Q: A phenylalanine sits in a loop of thioredoxin from Robertkochia, beside a short stretch of helix, and an 86-residue minibinder is modelled against it.

The target is: MNSVEGILFSGKNCGICTALKPKLSEVMNTYPGIDYRVVIAEEDPALAASHTVFNVPVLLILAEGREFRRYHGAFSLNEVKNDIDRLLSLMGD

The starting binder is: DEEDEERRRILKERLIAFIQFYWKFKAYAEEGSDEAREIYRKIREKLLILERIYKEDPKGFPLEFLEEILEFIRLFYEFLRLIESQ

Predicted complex (target, then binder):
């Protein structure tokens, strides 16, 4: 019922994105209730622009369609996990 | 006021349009001349500034935001002229 989404905006020729993707996927797989996807910004410019994303990587965590957290660059996966845990606790999950 | 809210909405729509352009034409810039890549790099730097200004005061009317938009438009036309000459 309650929806939590994760969107990783990635890009072509992005070394940080390449290193981050498998690690973040492992983290997000521990949250089966989160709808997680990776978007290549060059392949969907309108979606990236609608979220004001113009550099990569950027991870968005959305709750009920609204932005809960935004992480850019080389961000901490532990911080992401802590924030998701807090969010799910607040939503009674 | 109402005119201030309308101006802010227009500025945000401009930022979104600029970001969409940035991603849409990135491949052309990366495969283009050194000059095209350099102009596109400057456009990216401009977008970083616009995003920061917008996030810090999305309801304000900073002259910096207008100045950065005008410079972006100039850079955008320079880029279009270069890729059109291909």
């Amino acid at each position: 019922m309650n929806s939590v989404e994760g969107i990783l905006f990635s890009g072509k020729n992005c070394g940080i994105c390449t290193a981050l993707k498998p690690k973040l996927s492992e983290v997000m797989n521990t949250y089966p209730g989160i709808d997680y996807r990776v978007v290549i910004a060059e392949e969907d410019p309108a979606l990236a622009a609608s979220h004001t994303v113009f550099n990569v990587p950027v991870l968005l965590i959305l709750a009920e369609g609204r932005e809960f957290r935004r992480y850019h660059g080389a961000f901490s996966l532990n911080e992401v996990k802590n924030d998701i845990d807090r969010l799910l606790s607040l939503m009674g999950d | 006021d109402e005119e201030d809210e309308e101006r802010r909405r227009i500025l945000k729509e401009r930022l979104i349009a600029f970001i969409q352009f940035y991603w849409k034409f990135k491949a052309y810039a990366e495969e283009g001349s050194d000059e095209a890549r350099e102009i596109y790099r400057k456009i990216r730097e401009k977008l970083l500034i616009l995003e920061r200004i917008y996030k810090e005061d999305p309801k304000g009317f900073p002259l910096e935001f207008l100045e950065e938009i005008l410079e972006f438009i100039r850079l955008f036309y320079e880029f279009l002229r270069l890729i059109e000459s291909q």

How do they meet?

A: Every structure and outcome here is computed rather than measured. That residue, the target's Phe54, lies among the binder's Ile19, Tyr22 and Trp23 from helix 1 and Leu47, Leu48 and Glu51 from helix 2. Each mutant alters the working design, meaning the best binder so far.

Q: How would Ile19Tyr/Lys24Trp fare?

A: Likely far worse, with no reliable placement. Ile19 fits against the target's Ala49, Thr52 and Phe54, while Lys24 grazes its Pro45. Either larger ring could crowd the interface.

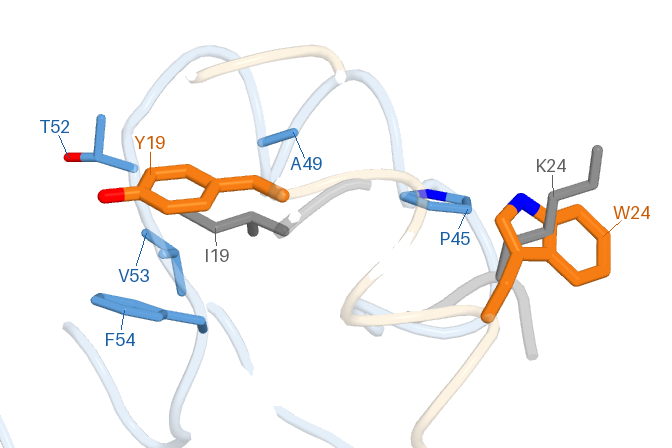
Ile19Tyr/Lys24Trp near the target's Pro45, Ala49 and Phe54, with old side chains gray, new ones orange and target residues blue. These views use one predicted model apiece and draw its polar contacts as dashes; the text counts only contacts that most of the models share.

Q: Does Ile16Lys/Ile19Glu/Gln20Arg/Leu48Val bind better or worse?

A: Far worse, by prediction, and its position is uncertain. Charges replace three helix 1 residues covering the target's Pro45, Ala46, Ala49 and Phe54, a nonpolar surface that probably offers little compensation for shedding water.

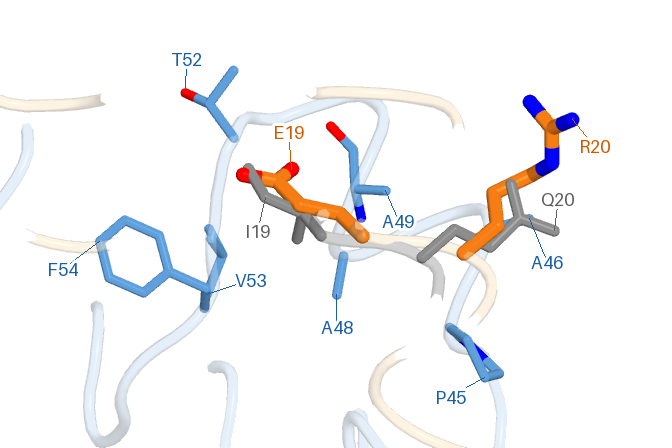
Ile19Glu/Gln20Arg, laid onto the earlier pose, by the target's Pro45, Ala49 and Phe54.

Q: Should Ile19Asp/Glu51Phe lose ground?

A: Yes, predicted binding is far worse, without a dependable structure. Both original residues touch the target's Phe54. Burying aspartate there may be costly, though the new ring could also interfere.

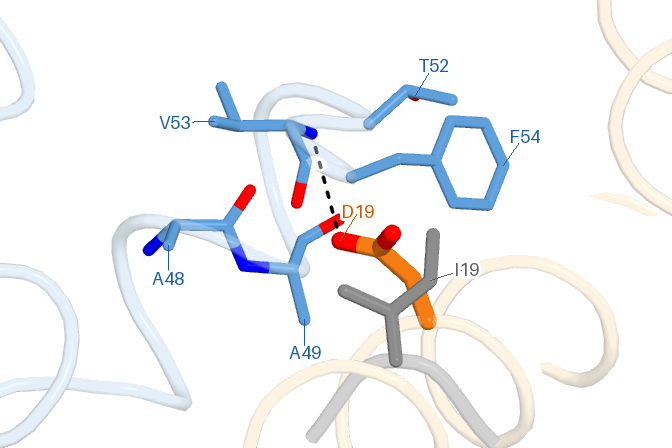
Ile19Asp beside the target's Ala49, Thr52 and Phe54.

Q: Tell me whether Glu51Asn/Ile73Leu affects binding.

A: It seems to: predicted binding improves, and this becomes the working design. Asn51 keeps contact with the target's Phe54, where a shorter, neutral side chain may fit better. Position 73, in helix 3, makes no lasting contact, but its contribution cannot be separated.

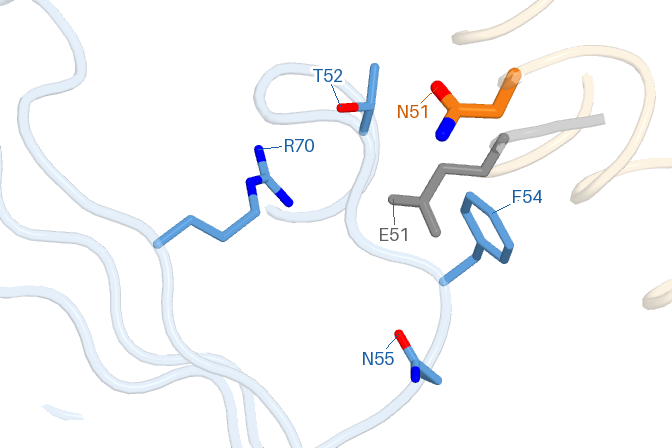
Glu51Asn near the target's Phe54 and Arg70.

Q: Does Gln20Leu/Trp23Phe strengthen binding?

A: No, it is predicted to weaken. Trp23 spans the target's Ala41, Glu42, Pro45 and Val53 through Val56, hydrogen bonding to the Val53 backbone. Phenylalanine lacks that donor and covers less. Leu20 stays on the target's Pro45 but trades Ala46 for Ala49.

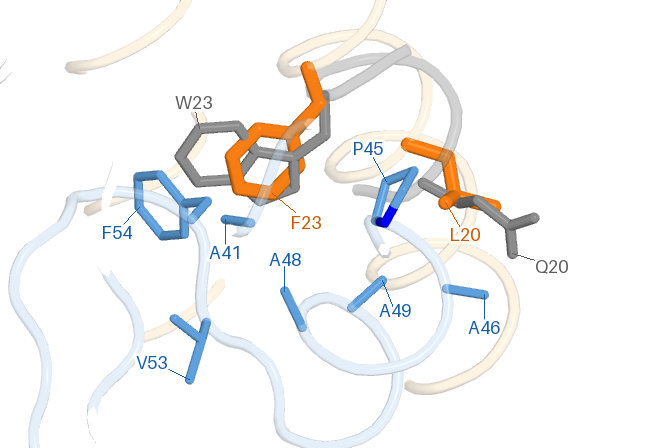
Gln20Leu/Trp23Phe by the target's Ala41, Pro45, Ala49 and Phe54.

Q: Does Glu30Met/Leu47Phe damage the interface?

A: Yes, binding likely suffers greatly. Position 30 still skims the target's Asn13 and position 47 still meets its Phe54, so the contacts leave the drop unexplained.

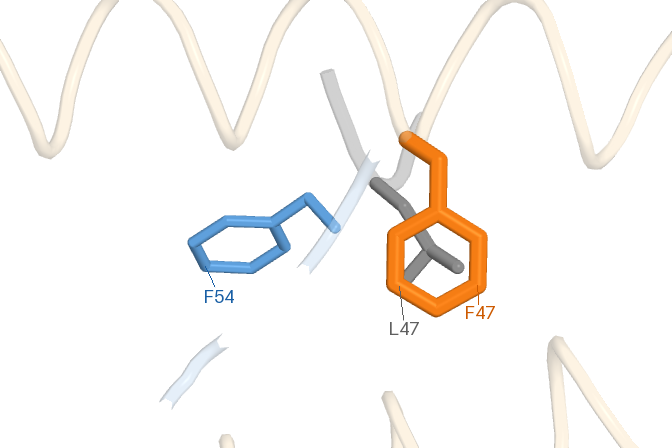
Leu47Phe beside the target's Phe54, with the old binder laid onto the new pose.

Q: How would Lys24Arg/Leu47Glu compare?

A: Likely far worse. Arg24 settles on the target's Pro45 and Glu47 hydrogen bonds to its Asn55, but the binder shifts. Its Lys26 loses a salt bridge to the target's Glu42, and its Leu48 leaves Phe54. Charge at position 47 may suit that ring poorly.

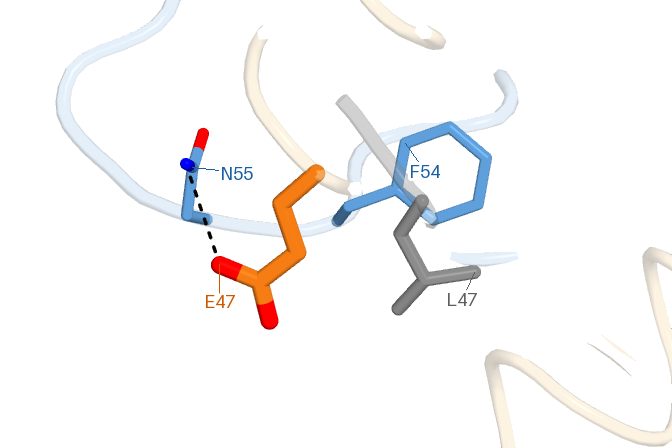
Leu47Glu by the target's Phe54 and Asn55, with the old binder laid onto the new pose.

Q: Is Ile16Asn/Ile19Asp/Leu48Tyr/Asn51Trp better or worse?

A: Far worse in the prediction, which finds no convincing arrangement. Both isoleucines covering the target's Ala49 turn polar, while two bulky rings arrive where the binder meets Phe54. Either could be disruptive.

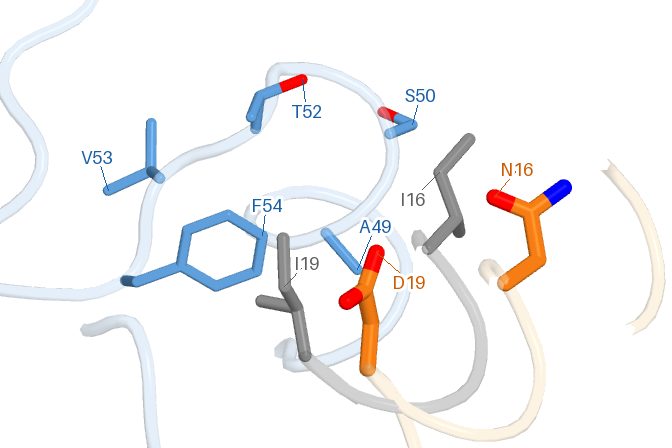
Ile16Asn/Ile19Asp near the target's Ala49, Ser50 and Phe54.

Q: Should Ile16Arg/Gln20Leu/Trp23Val/Lys26Val bind less well?

A: Yes, it is expected to be far worse, with no settled placement. Valine can supply neither Trp23's reach and hydrogen bond nor Lys26's charge opposite the target's Glu42, though four mutations share the result.

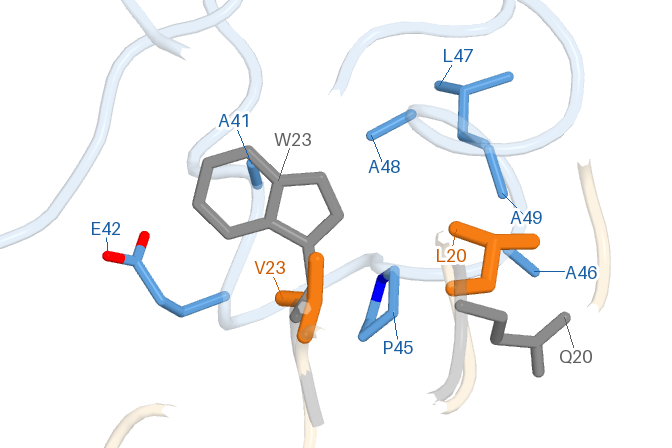
Gln20Leu/Trp23Val, laid onto the earlier pose, near the target's Ala41, Glu42 and Pro45.

Q: Does Tyr22His/Leu47Phe make a difference?

A: It seems to: predicted binding falls sharply and the docking becomes uncertain. Both positions border the target's Phe54. Leu47Phe has now appeared in two large losses, suggesting a poor fit, although the smaller, polar histidine may contribute.

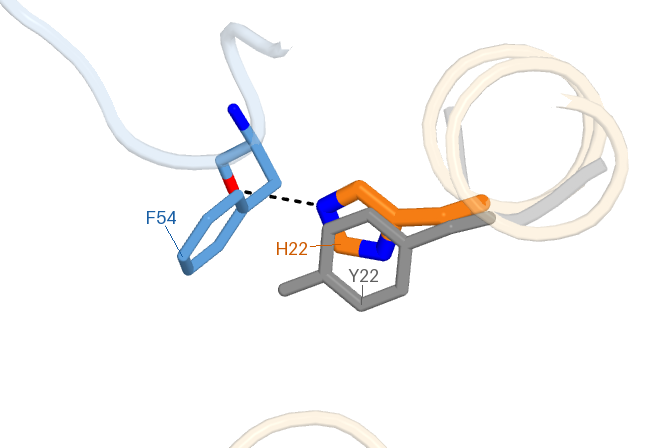
Tyr22His beside the target's Phe54.

Q: Does Lys24Arg/Glu30Ser/Leu47Met/Leu48Arg tighten binding?

A: No, it likely weakens. Met47 stays against the target's Phe54, but Arg48 loses it, and Ser30 no longer reaches the target's Asn13. Arg24 gains contact with the target's Pro45, apparently without compensating.

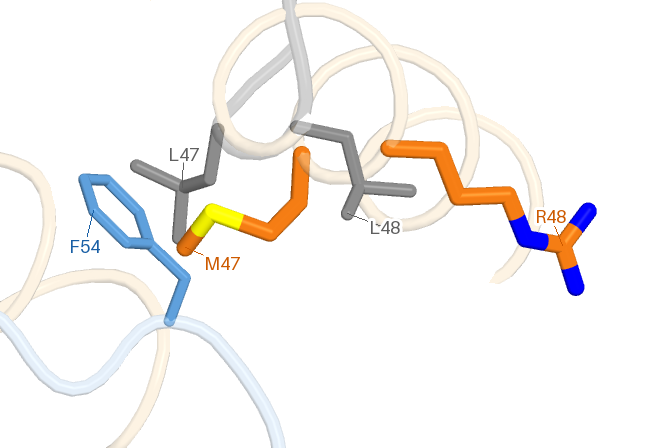
Leu47Met/Leu48Arg near the target's Phe54, with the old binder laid onto the new pose.

Q: Does Gln20Glu/Tyr22Phe harm the interface?

A: No, it likely benefits binding, and both mutations join the working design. Glu20 keeps the target's Pro45 and Ala46, Phe22 keeps its Phe54, and the binder's Lys24 now rests on Pro45. Dropping the hydroxyl may suit the nonpolar surroundings, but neither mutation is isolated.

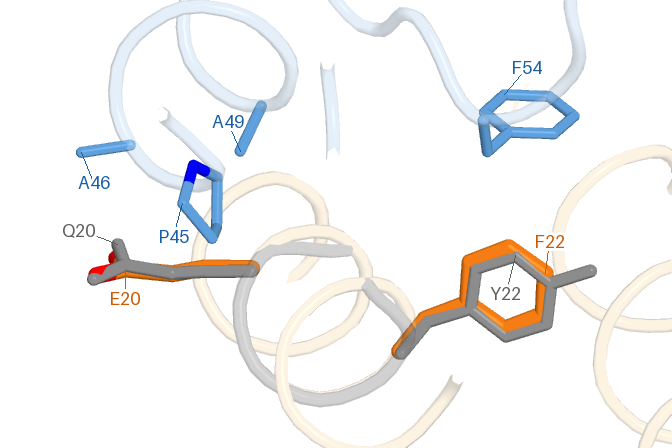
Gln20Glu/Tyr22Phe by the target's Pro45, Ala46 and Phe54.

Q: How would Arg14Ile/Phe18Leu/Glu31Lys/Arg44Glu do?

A: Likely better, and all four carry forward. Arg44 only brushes the target's Phe54 and Asn55, whereas Glu44 hydrogen bonds to Asn55. The binder's Glu30 also gains a hydrogen bond to the target's Asn13. These bonds may help, though the other three mutations, without lasting target contacts, could act indirectly.

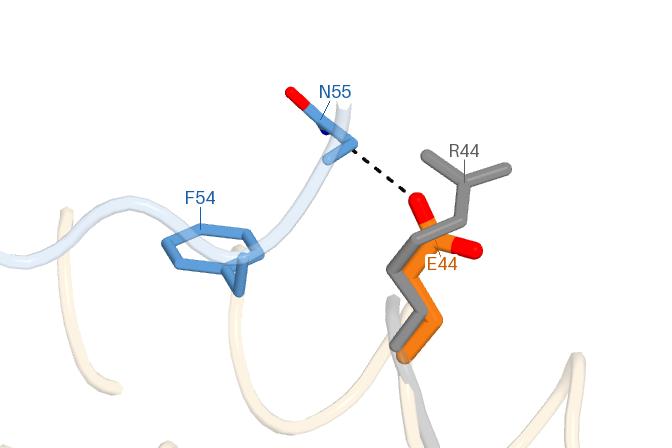
Arg44Glu beside the target's Phe54 and Asn55.

Q: Which way does Ile16Lys/Glu30Leu move binding?

A: Predicted binding drops. Lys16 still touches the target's Ala49 and Ser50, but brings charge to a nonpolar contact. Leu30 cannot keep the hydrogen bond to the target's Asn13. Either may matter.

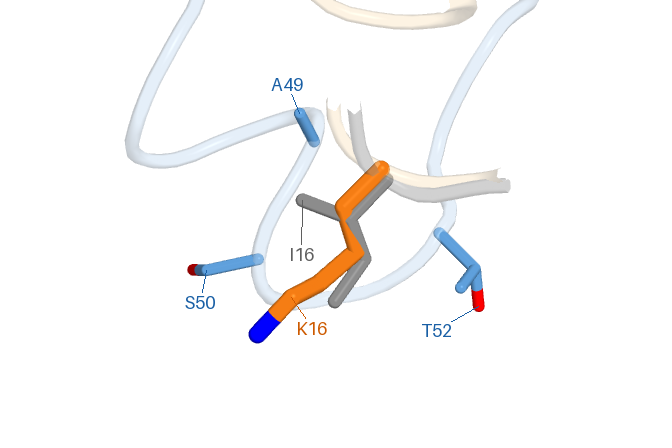
Ile16Lys by the target's Ala49 and Ser50.

Q: Should Ala27Gly/Arg37Lys/Asn51Asp/Lys55Gln bind worse?

A: No, it is expected to be about the same, so the working design stays. Asp51 keeps the target's Phe54, and positions 27 and 37 make no lasting contact. Gln55 removes a positive charge near the target's Arg70, perhaps offsetting the loss of Lys26's salt bridge to the target's Glu42.

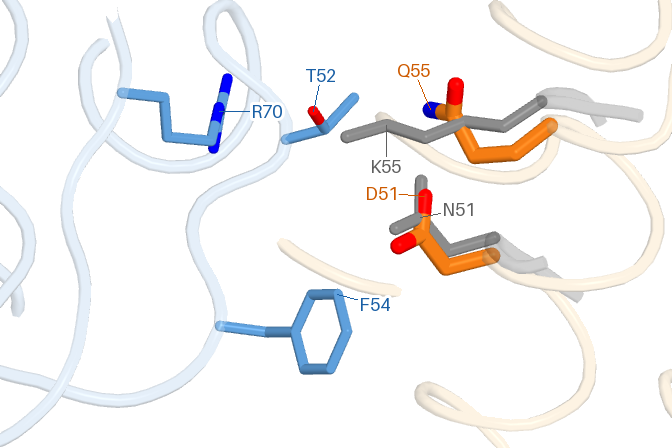
Asn51Asp/Lys55Gln near the target's Phe54 and Arg70.

Q: Tell me whether Ile16Arg/Trp23Phe changes binding.

A: It seems to: modelled binding weakens greatly. Arg16 retains the target's Ala49 and Ser50, but Phe23 loses its Asn55, Val56 and the Val53 backbone bond. Every tryptophan replacement accompanies a loss, though always alongside other mutations.

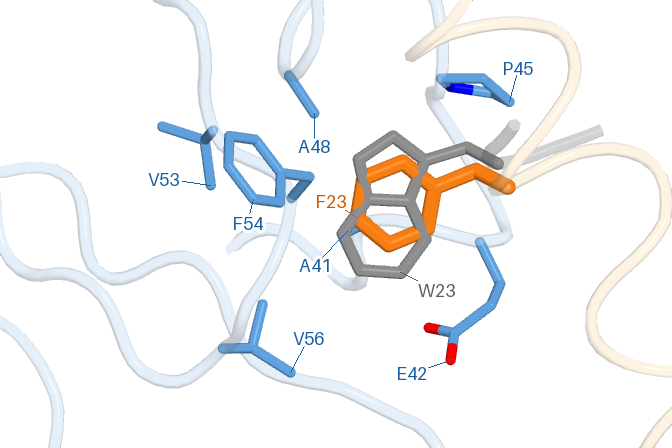
Trp23Phe by the target's Pro45, Val53, Phe54 and Val56.

Q: Does Ile16Gly/Ile19Glu strengthen binding?

A: No, it is predicted to be far weaker, with no trustworthy placement. Glycine removes the side chain covering the target's Ala49 and Ser50 and can loosen a helix, while glutamate puts charge where isoleucine meets the target's Phe54.

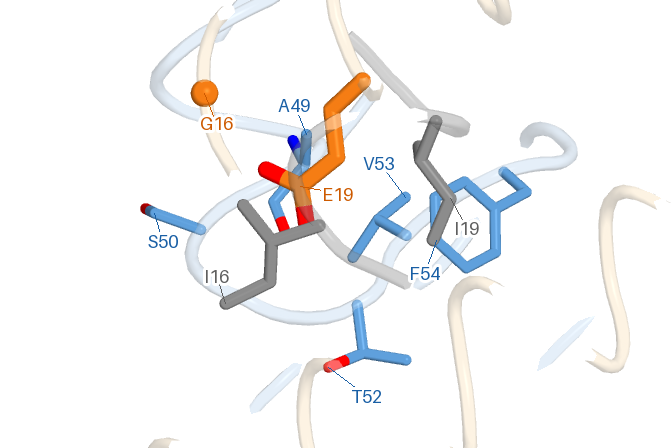
Ile16Gly/Ile19Glu near the target's Ala49, Thr52 and Phe54.

Q: Does Leu48Ser/Lys55Arg hurt the interface?

A: No, binding likely holds, and the working design is unchanged. Ser48 still touches the target's Phe54, so leucine seems dispensable here. Arg55 hydrogen bonds to the target's Thr52 but remains near its like-charged Arg70, and the binder's Glu30 loses its bond to Asn13.

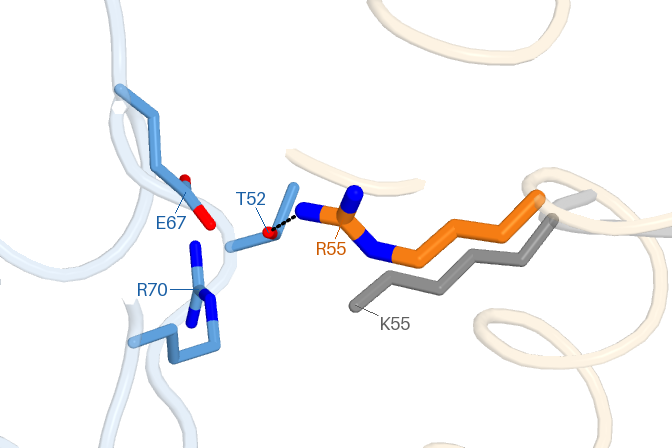
Lys55Arg near the target's Thr52, Glu67 and Arg70.

Q: How would Phe25His/Phe61Tyr fare?

A: Likely on par, and it is not adopted. Neither position, in helix 1 and a loop respectively, keeps contact with the target before or after.

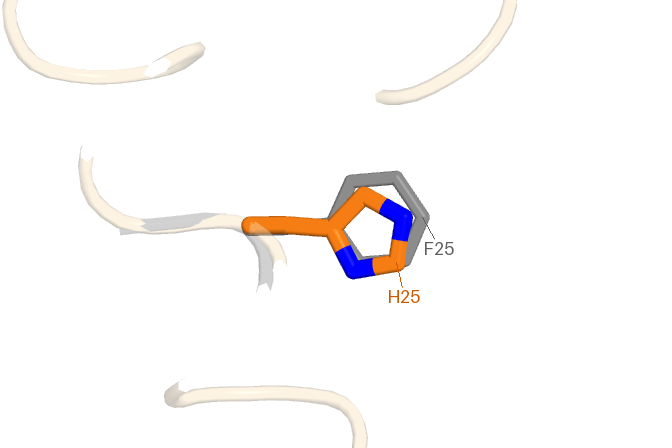
Phe25His, with no target residue close enough to draw.

Q: Which design comes out best?

A: The one combining Glu51Asn/Ile73Leu, Gln20Glu/Tyr22Phe and Arg14Ile/Phe18Leu/Glu31Lys/Arg44Glu. It is predicted to bind far better than the start, with a confidently modelled interface.

Its sequence is: DEEDEERRRILKEILIALIEFFWKFKAYAEKGSDEAREIYRKIEEKLLILNRIYKEDPKGFPLEFLEEILEFLRLFYEFLRLIESQ

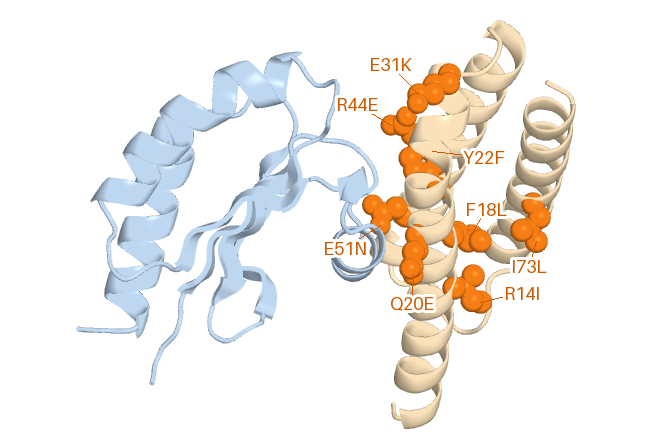
The final complex, with the target pale blue, the binder pale orange and side chains differing from the start as orange spheres.

Q: What does this target want from a binder?

A: The predictions favor a snug, largely nonpolar pocket around the target's Phe54, built from the binder's Ile19, Phe22 and Leu47, with Ile16 covering the target's Ala49 and Ser50. They favor tryptophan at 23, which combines broad coverage with a hydrogen bond to the target's Val53 backbone.

Around that core, they favor a short polar residue at 51, Glu20 over the target's Pro45, and Glu44 and Glu30 reaching its Asn55 and Asn13. The Lys26 salt bridge, the Glu30 bond and Leu48 can each be lost in mutants with similar predicted binding.

They disfavor charge at binder positions 16, 19 and 47, bulkier rings at 19, 47 and 51, and smaller side chains at 23. Because the mutations come in groups, each preference remains an inference.